Interviewer: The target is an archaeal ParE toxin from the parDE toxin-antitoxin system: MFDFDLSDELREWVRSSKDKALVERVKKKIGEIVSRDEETIDGYKNLRKPLEEFKRVHIGNFVLTFRVYKEKRFVFFHSLRHHDEAYRL

The starting binder is a nanobody: QVQLVESGGGLVQAGGSLRLSCAASGNLERLTGMGWYRQTPGSQRELVATIMAIVGVFAGNTNYVDSVKGRFTISGDNAKNTVYLQMSSLKPEDTAVYYCNLRAARRGRPDPDDYWGQGTQVTVSS

Here is the predicted structure of the unmutated complex.
């Protein structure tokens, strides 16, 4: 499994969000991502330039954005944003 | 800082069962997982079982070394910040010192902190 961390913003959202079903879906997706191997984790899609170092997945109408550091076996989860806002970084 | 208190080890006959407990206290904000490792003299610590945590809450994602699959179960109690290892169908080769581990993210760094308990002896007689 990959080691991981969450941004302060995402950590607070997980702690305080009233949408508990979405929180559980986000947690489940985080678990799926960090359980990948080095080969399969590359299969996640990247954001467009100039943010192409970030990967993303859809969770309903939201986009979870994260960055993979393969040499350190580490994933940083950056943000969860509605799909209308995810591409305006 | 983090403190880990292990309990539940002992002597048991082969085929028997034990339940290990590990209570965590201190600053657990960045906890990403807890688990159990074991060590025999002259060997490195071996991963036994782990459970993932996300924002201080056990997430249910578990991992086991192959030699204990189907015999050991790791679980967590969020209210007590405690993990358990239920060991069943114990074999003499399960004899070891069992160490509780807590893994925490380090802000701004990719390598985690590891915290270790004092160890508890499990001895399985034939």
């Amino acid at each position: 499994m990959f080691d991981f961390d969450l941004s302060d913003e995402l950590r607070e959202w997980v702690r305080s969000s009233k949408d508990k079903a979405l929180v559980e879906r986000v947690k489940k997706k985080i678990g799926e991502i960090v359980s990948r191997d080095e080969e399969t984790i590359d299969g996640y899609k990247n954001l467009r330039k100039p943010l192409e170092e970030f990967k993303r997945v859809h969770i309903g109408n939201f986009v979870l954005t994260f960055r993979v550091y393969k040499e350190k076996r580490f994933v940083f989860f950056h943000s969860l944003r509605h799909h209308d806002e995810a591409y305006r970084l | 800082q983090v403190q880990l208190v292990e309990s539940g080890g002992g002597l048991v006959q082969a085929g028997g069962s034990l339940r290990l407990s590990c209570a965590a206290s201190g600053n657990l904000e960045r906890l990403t997982g807890m688990g159990w490792y074991r060590q025999t003299p002259g060997s490195q610590r071996e991963l036994v079982a782990t459970i993932m945590a996300i924002v201080g809450v056990f997430a249910g994602n578990t991992n086991y070394v192959d030699s204990v699959k189907g015999r050991f179960t790791i679980s967590g109690d969020n209210a007590k910040n405690t993990v358990y290892l239920q060991m069943s169908s114990l074999k003499p080769e399960d004899t070891a010192v069992y160490y509780c581990n807590l893994r925490a993210a380090r802000r701004g760094r990719p390598d985690p902190d590891d915290y270790w308990g004092q160890g508890t002896q499990v001895t399985v007689s034939s």

With each chain numbered sequentially, how does it sit?

Designer: In CDR1, Arg30 pairs with target Asp5. In CDR2, Met52 and Ile54 lie against target Phe4 and a neighboring helix, while Val55 meets target Arg11, Val14 and Arg15. In CDR3, Arg103 and Arg107 pair with target Asp3 and Asp8, and Pro110 rests on target Lys72 and Phe74. All structures and binding effects here are computed, not measured.

Interviewer: What does the first trial, Arg103Tyr/Pro110Tyr, do to this parent sequence?

Designer: Predicted affinity decreases sharply. Tyr110 adds target Tyr69 to the proline's partners, but Tyr103 gives up the salt bridge to target Asp3 and finds no replacement. The lost charge pair is a plausible cause, though the mutations aren't separated.

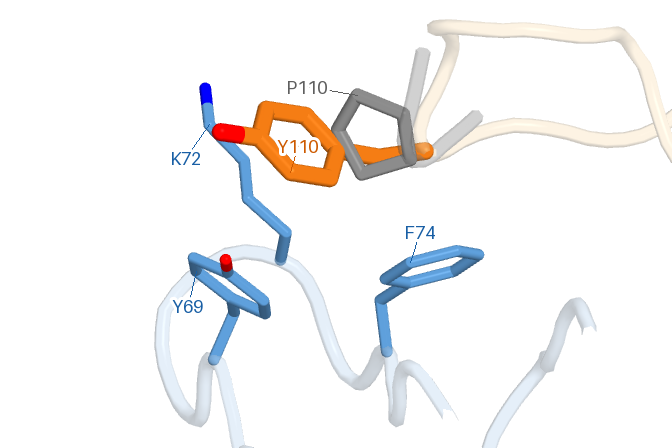
Pro110Tyr beside target Tyr69, Lys72 and Phe74, with the old side chain gray, the new one orange and target residues blue. These views use one predicted model apiece and draw its polar contacts as dashes; the description keeps to bonds found in a majority of the models.

Interviewer: And Met52Val/Val57Asp?

Designer: The calculation favors it, and it becomes the parent sequence. Val52 keeps target Phe4 and Val34 and trades Gly31 for Met1. Asp57 turns a glancing contact with target Lys27 into a salt bridge, despite the like charge of target Glu24 nearby. Either mutation could be responsible.

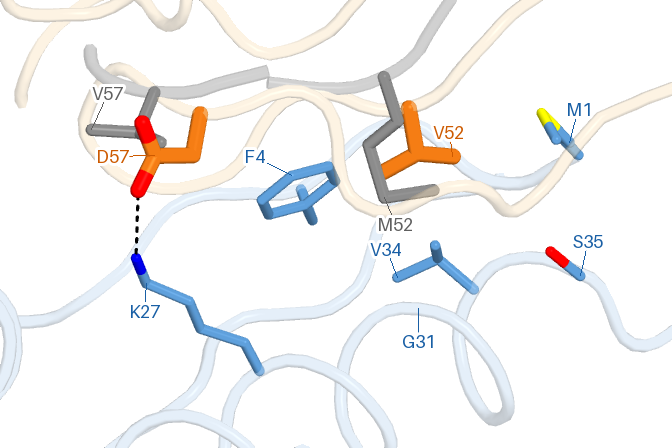
Met52Val/Val57Asp with target Met1, Phe4, Lys27, Gly31, Val34 and Ser35.

Interviewer: What about Glu29Met/Val52Leu?

Designer: Predicted affinity hardly moves, so the parent sequence stays. Met29 gains a backbone hydrogen bond to target Arg11 and leans on Arg15. Leu52 keeps target Phe4 and Val34 but loses Met1, and binder Ile54 leaves Phe4. Gains and losses may cancel.

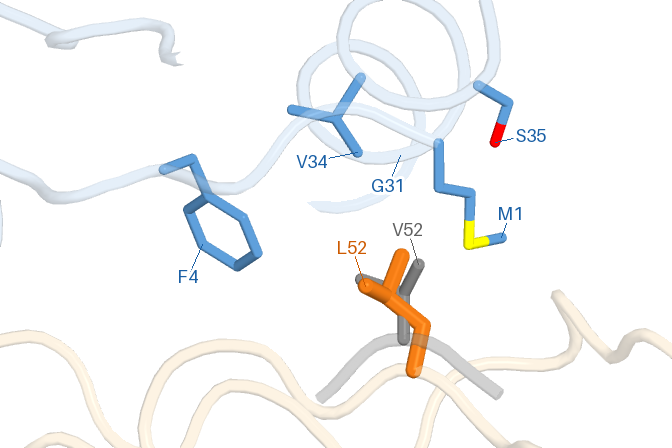
Val52Leu with target Met1, Phe4, Gly31, Val34 and Ser35.

Interviewer: How does Ala53Val/Pro110Val fare?

Designer: The modelled interaction gets stronger, and both mutations carry forward. Position 53 only grazes target Phe4, before and after. Val110 adds target Tyr69 to Lys72 and Phe74, a largely aromatic patch that plausibly suits a nonpolar side chain. Tyr110 reaches the same residues, so those contacts alone guarantee nothing.

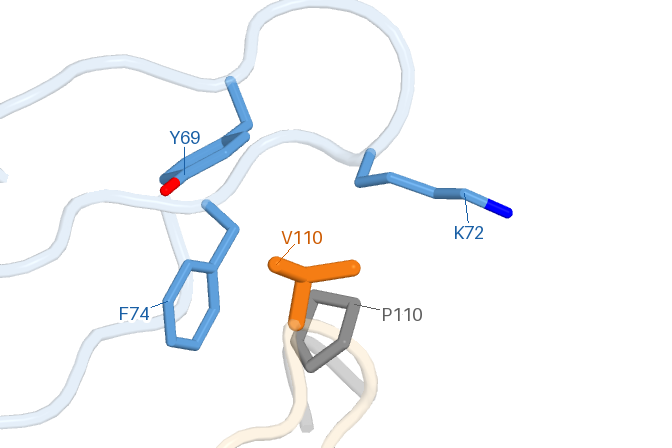
Pro110Val with target Tyr69, Lys72 and Phe74.

Interviewer: Next is Val55Pro/Arg107Trp/Pro112Ile.

Designer: It is predicted to impair binding severely and is dropped. Pro55 loses the valine's close fit against target Arg11, Val14 and Arg15, and Trp107 cannot keep the salt bridge to target Asp8. Ile112 adds target Phe74 alongside Asp3, apparently too little to compensate.

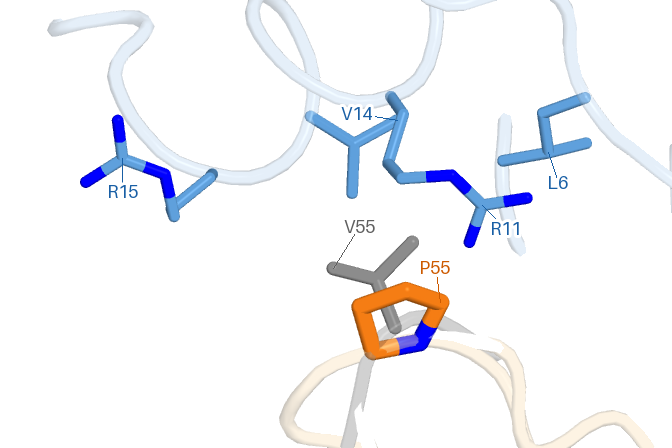
Val55Pro with target Leu6, Arg11, Val14 and Arg15.

Interviewer: What happens with Val53Ile/Ala105His?

Designer: The calculation disfavors it. Ile53 still only skims target Phe4. His105 spreads from target Asp5 to Asp3, Phe4 and Phe74, hydrogen-bonding to Asp3. However, binder Arg103 loses its bridge to that aspartate, and Val110 leaves target Tyr69 and Lys72. The larger ring may displace its neighbors.

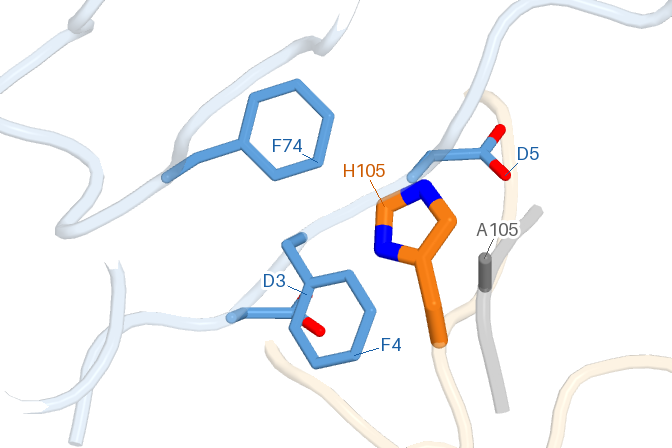
Ala105His with target Asp3, Phe4, Asp5 and Phe74.

Interviewer: And Glu29Asp/Thr32Ile?

Designer: It is predicted to be harmless but no help, and isn't kept. Asp29 makes a backbone hydrogen bond to target Arg15, which the glutamate only brushes. Ile32 retains target Phe4 and adds Asp3, so this position appears to tolerate a nonpolar side chain.

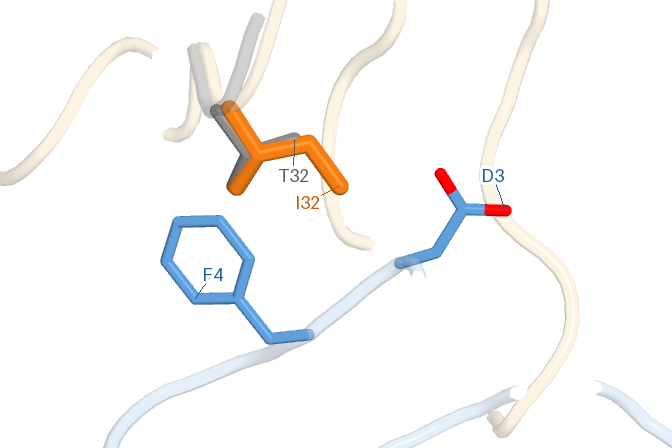
Thr32Ile with target Asp3 and Phe4.

Interviewer: What does Arg109Tyr/Pro112Val do?

Designer: The modelled interaction stays about the same, and the parent sequence stands. Tyr109 is as marginal to target Phe74 as the arginine, and Val112 sits against target Asp3 as the similarly sized proline does.

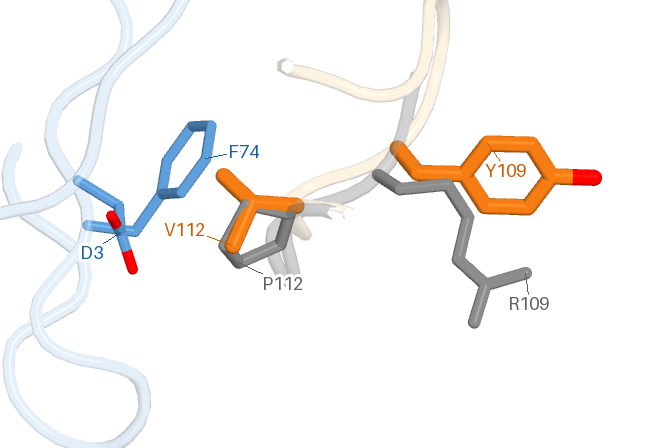
Arg109Tyr/Pro112Val with target Asp3 and Phe74.

Interviewer: Now Arg30Val/Arg103Asn.

Designer: Predicted affinity decreases steeply. The arginines' salt bridges to target Asp5 and Asp3 vanish, and neither short, neutral replacement makes firm contact. Binder Arg107 picks up Asp5, but Val110 comes off its aromatic patch. Removing so much positive charge probably suits this acidic strand poorly.

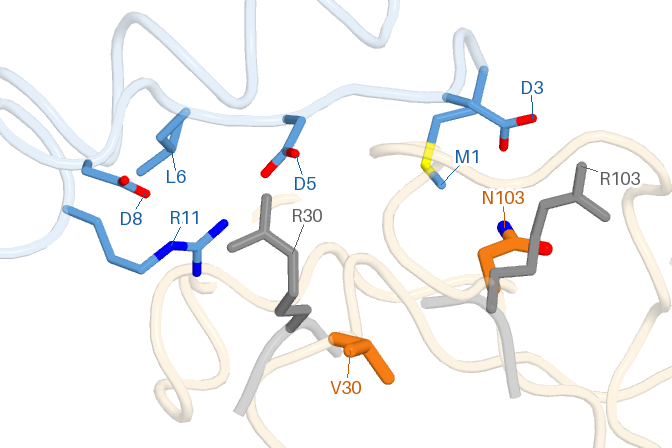
Arg30Val/Arg103Asn with target Met1, Asp3, Asp5, Leu6, Asp8 and Arg11.

Interviewer: How about Val55Tyr/Pro112Leu?

Designer: It is strongly disfavored by the calculation. Tyr55 keeps target Arg11 and Val14 but loses Arg15, while Leu112 still meets target Asp3. Those small shifts don't explain so large a drop, though both side chains are bulkier and may fit poorly.

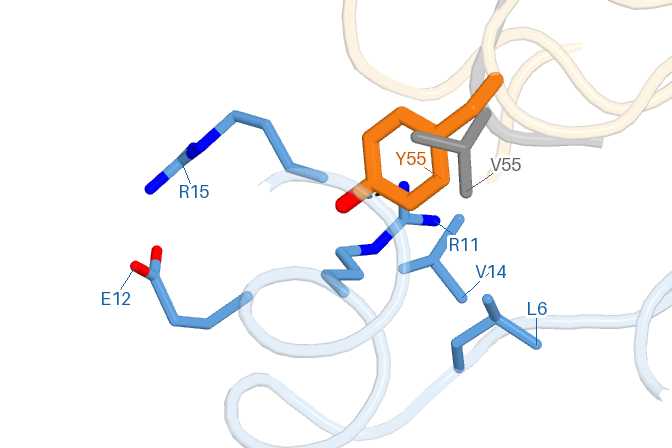
Val55Tyr with target Leu6, Arg11, Glu12, Val14 and Arg15.

Interviewer: And Leu31Val/Thr32Val/Pro112Val?

Designer: This is predicted to improve binding and becomes the parent sequence. Position 31 still has no lasting target contact, and positions 32 and 112 keep target Phe4 and Asp3. The gains lie elsewhere: binder Glu29 and Arg30 engage target Arg11, and framework Asn61 hydrogen-bonds to the backbone of target Gly31. The valines may settle the loops, but none can be credited alone.

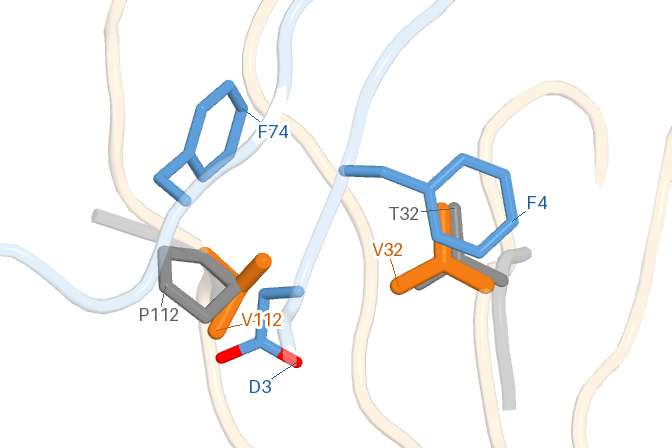
Thr32Val/Pro112Val with target Asp3, Phe4 and Phe74.

Interviewer: What comes of Arg107Ser/Val112Tyr?

Designer: The modelled interaction gets much weaker. Ser107 loses the arginine's packing and salt bridge with target Asp8, and Tyr112 brings extra bulk to target Asp3 without gaining a partner. This trial alone can't divide the blame.

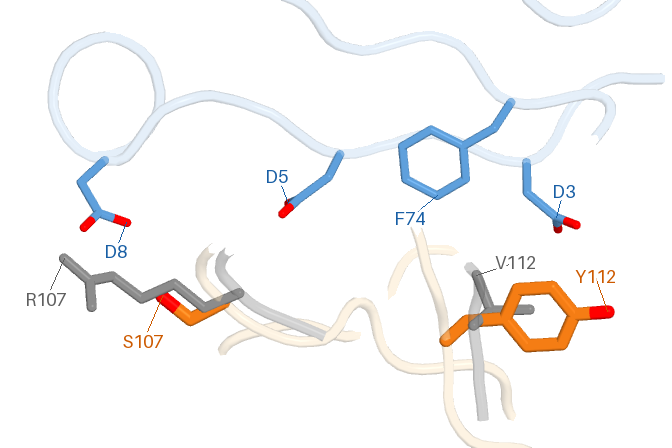
Arg107Ser/Val112Tyr with target Asp3, Asp5, Asp8 and Phe74.

Interviewer: And Glu29Asp/Arg107Thr?

Designer: Predicted affinity is essentially unchanged, so neither is kept. Asp29 preserves the glutamate's links to target Arg11 and Arg15 and adds a backbone hydrogen bond to Arg15. Thr107 loses target Asp8 just as serine does. That bridge therefore looks dispensable, casting suspicion on Tyr112 in the previous trial, unless Asp29 compensates here.

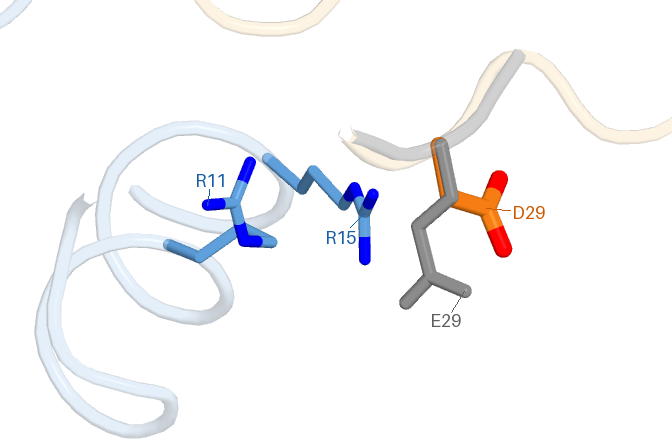
Glu29Asp with target Arg11 and Arg15.

Interviewer: What about Val53Ile/Val55Asp?

Designer: It is predicted to be harmful. Ile53 remains peripheral. Asp55 keeps the valine's contacts and forms a salt bridge to target Arg15, but binder Glu29 loses its own bridge there and its hydrogen bond to target Arg11. The acids may compete, and a charge may sit badly beside target Val14.

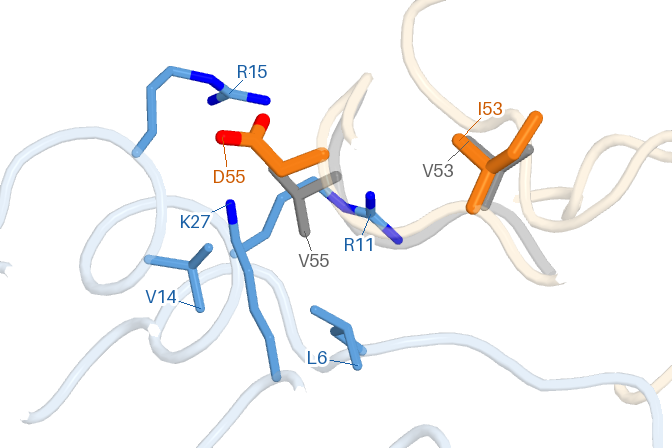
Val53Ile/Val55Asp with target Leu6, Arg11, Val14, Arg15 and Lys27.

Interviewer: How does Arg30Lys/Ile54Arg do?

Designer: The calculation disfavors it heavily and yields no reliable binding arrangement, so the new contacts are unknown. In the parent sequence, Ile54 nestles against target Lys27 and Ile30. An arginine there would put positive charge beside a lysine and a nonpolar surface, a plausible mismatch.

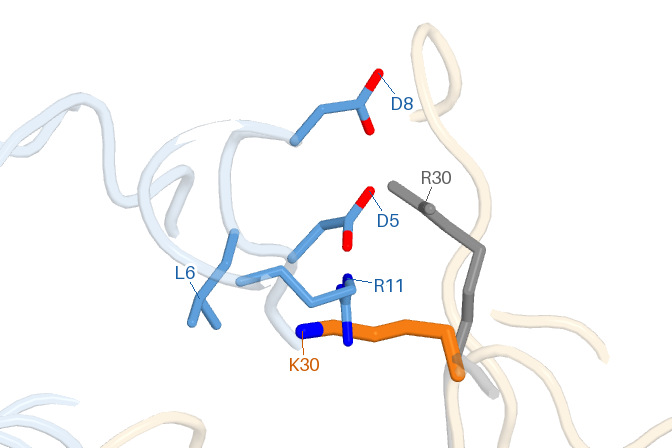
Arg30Lys, with the variant laid onto the parent sequence's pose, beside target Asp5, Leu6, Asp8 and Arg11.

Interviewer: And Arg30Lys/Val112Asn?

Designer: Predicted affinity decreases. Lys30 keeps the bridge to target Asp5 but not the one to Asp8. Asn112 adds hydrogen bonds to target Asp3 and Phe4, yet binder Val52 leaves target Val34 and Asn61 loses target Ser35. Since a pose survives with Lys30, Arg54 is the likelier disruptor in the previous trial.

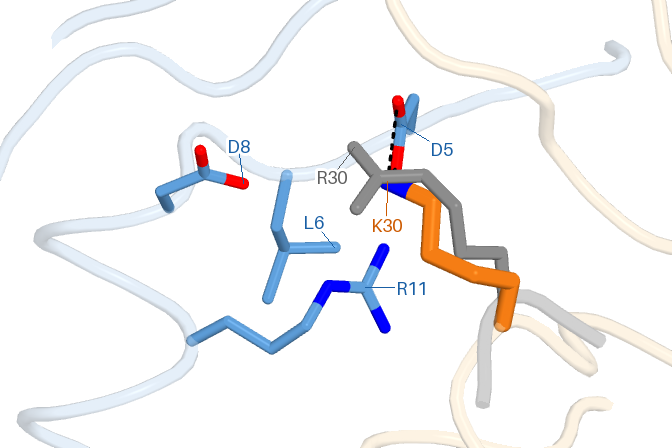
Arg30Lys with target Asp5, Leu6, Asp8 and Arg11.

Interviewer: What does Arg103Met/Val110Ala give?

Designer: A weaker modelled interaction. Met103 is long like arginine but uncharged, and forfeits the salt bridge to target Asp3. The smaller Ala110 keeps target Tyr69 and Phe74 but no longer reaches Lys72. Either loss could matter.

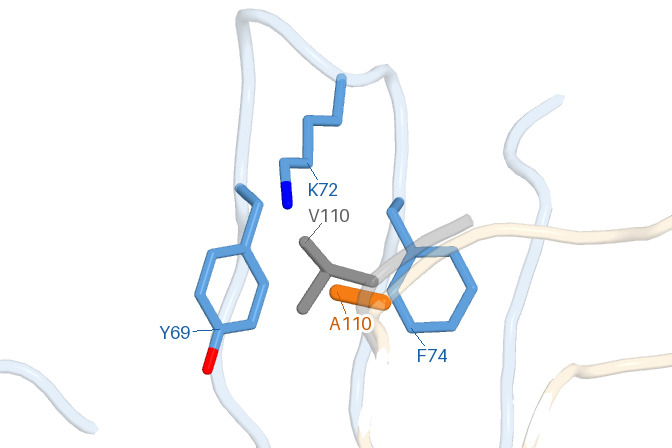
Val110Ala with target Tyr69, Lys72 and Phe74.

Interviewer: And Ala105Pro/Asp111Ile?

Designer: The calculation has no real preference, so the parent sequence stays. Pro105 keeps target Asp5 and adds Phe74, while Ile111 loses the aspartate's faint touch on that ring. Unlike with histidine at 105, binder Arg103 keeps its bridge, suggesting that compact residues fit here.

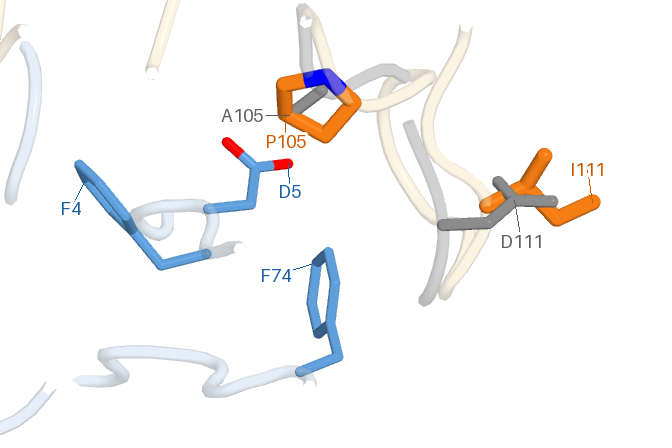
Ala105Pro/Asp111Ile with target Phe4, Asp5 and Phe74.

Interviewer: What about Arg30Tyr/Asp57Ser?

Designer: Predicted affinity holds roughly level, and the pair isn't adopted. Tyr30 gives up the bridges to target Asp5 and Asp8 but still lies against Arg11, now without repulsion. Ser57 swaps the salt bridge to target Lys27 for a hydrogen bond and avoids the like charge of Glu24. Relieved repulsion may offset the lost attraction.

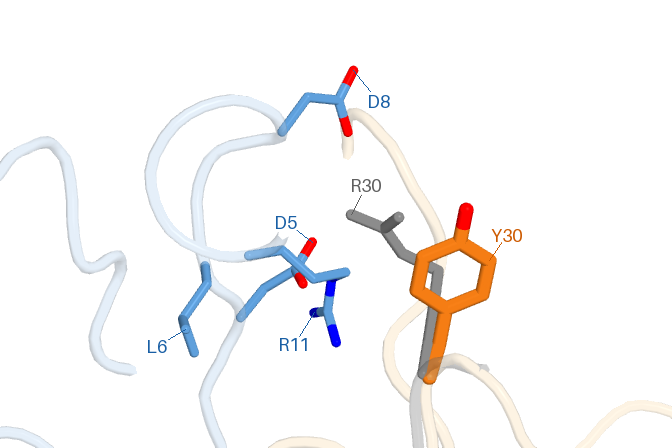
Arg30Tyr with target Asp5, Leu6, Asp8 and Arg11.

Interviewer: Which design is best overall?

Designer: The one carrying Leu31Val/Thr32Val/Met52Val/Ala53Val/Val57Asp/Pro110Val/Pro112Val. Its predicted binding is far better than the starting design's, and its interface is modelled with confidence.

Its sequence is: QVQLVESGGGLVQAGGSLRLSCAASGNLERVVGMGWYRQTPGSQRELVATIVVIVGDFAGNTNYVDSVKGRFTISGDNAKNTVYLQMSSLKPEDTAVYYCNLRAARRGRVDVDDYWGQGTQVTVSS

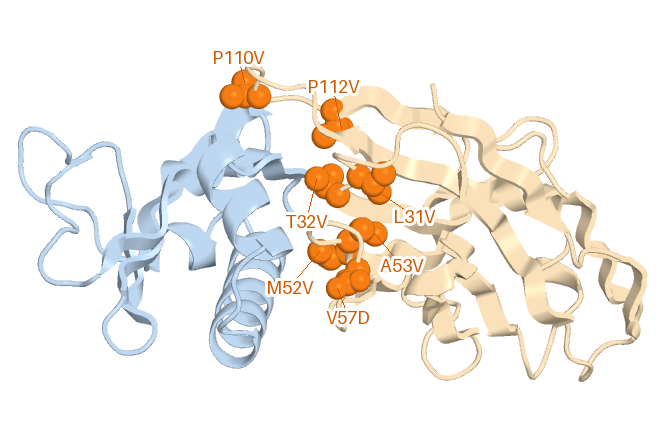
The whole final complex, target pale blue and binder pale orange, with side chains that differ from the start as orange spheres.

Interviewer: So what does this target want from a binder?

Designer: The predictions favor modestly sized nonpolar side chains: binder Val32 and Val52 on target Phe4, Ile54 against target Lys27 and Ile30, Val55 against target Val14 and Arg15, and Val110 on target Tyr69, Lys72 and Phe74. Positions 105 and 112 do best when compact.

Among the charges, they most consistently favor binder Arg103 opposite target Asp3. The bridges from binder positions 30, 57 and 107 look more negotiable, with arginine or tyrosine tolerated at 30 and aspartate or serine at 57. An acid at 29 complements target Arg15.

Because the mutations come in groups, these are inferences, but the predictions advise against removing Arg103, putting arginine at 54, placing proline, tyrosine or aspartate at 55, enlarging 112, or adding a contact that costs a neighboring residue its own.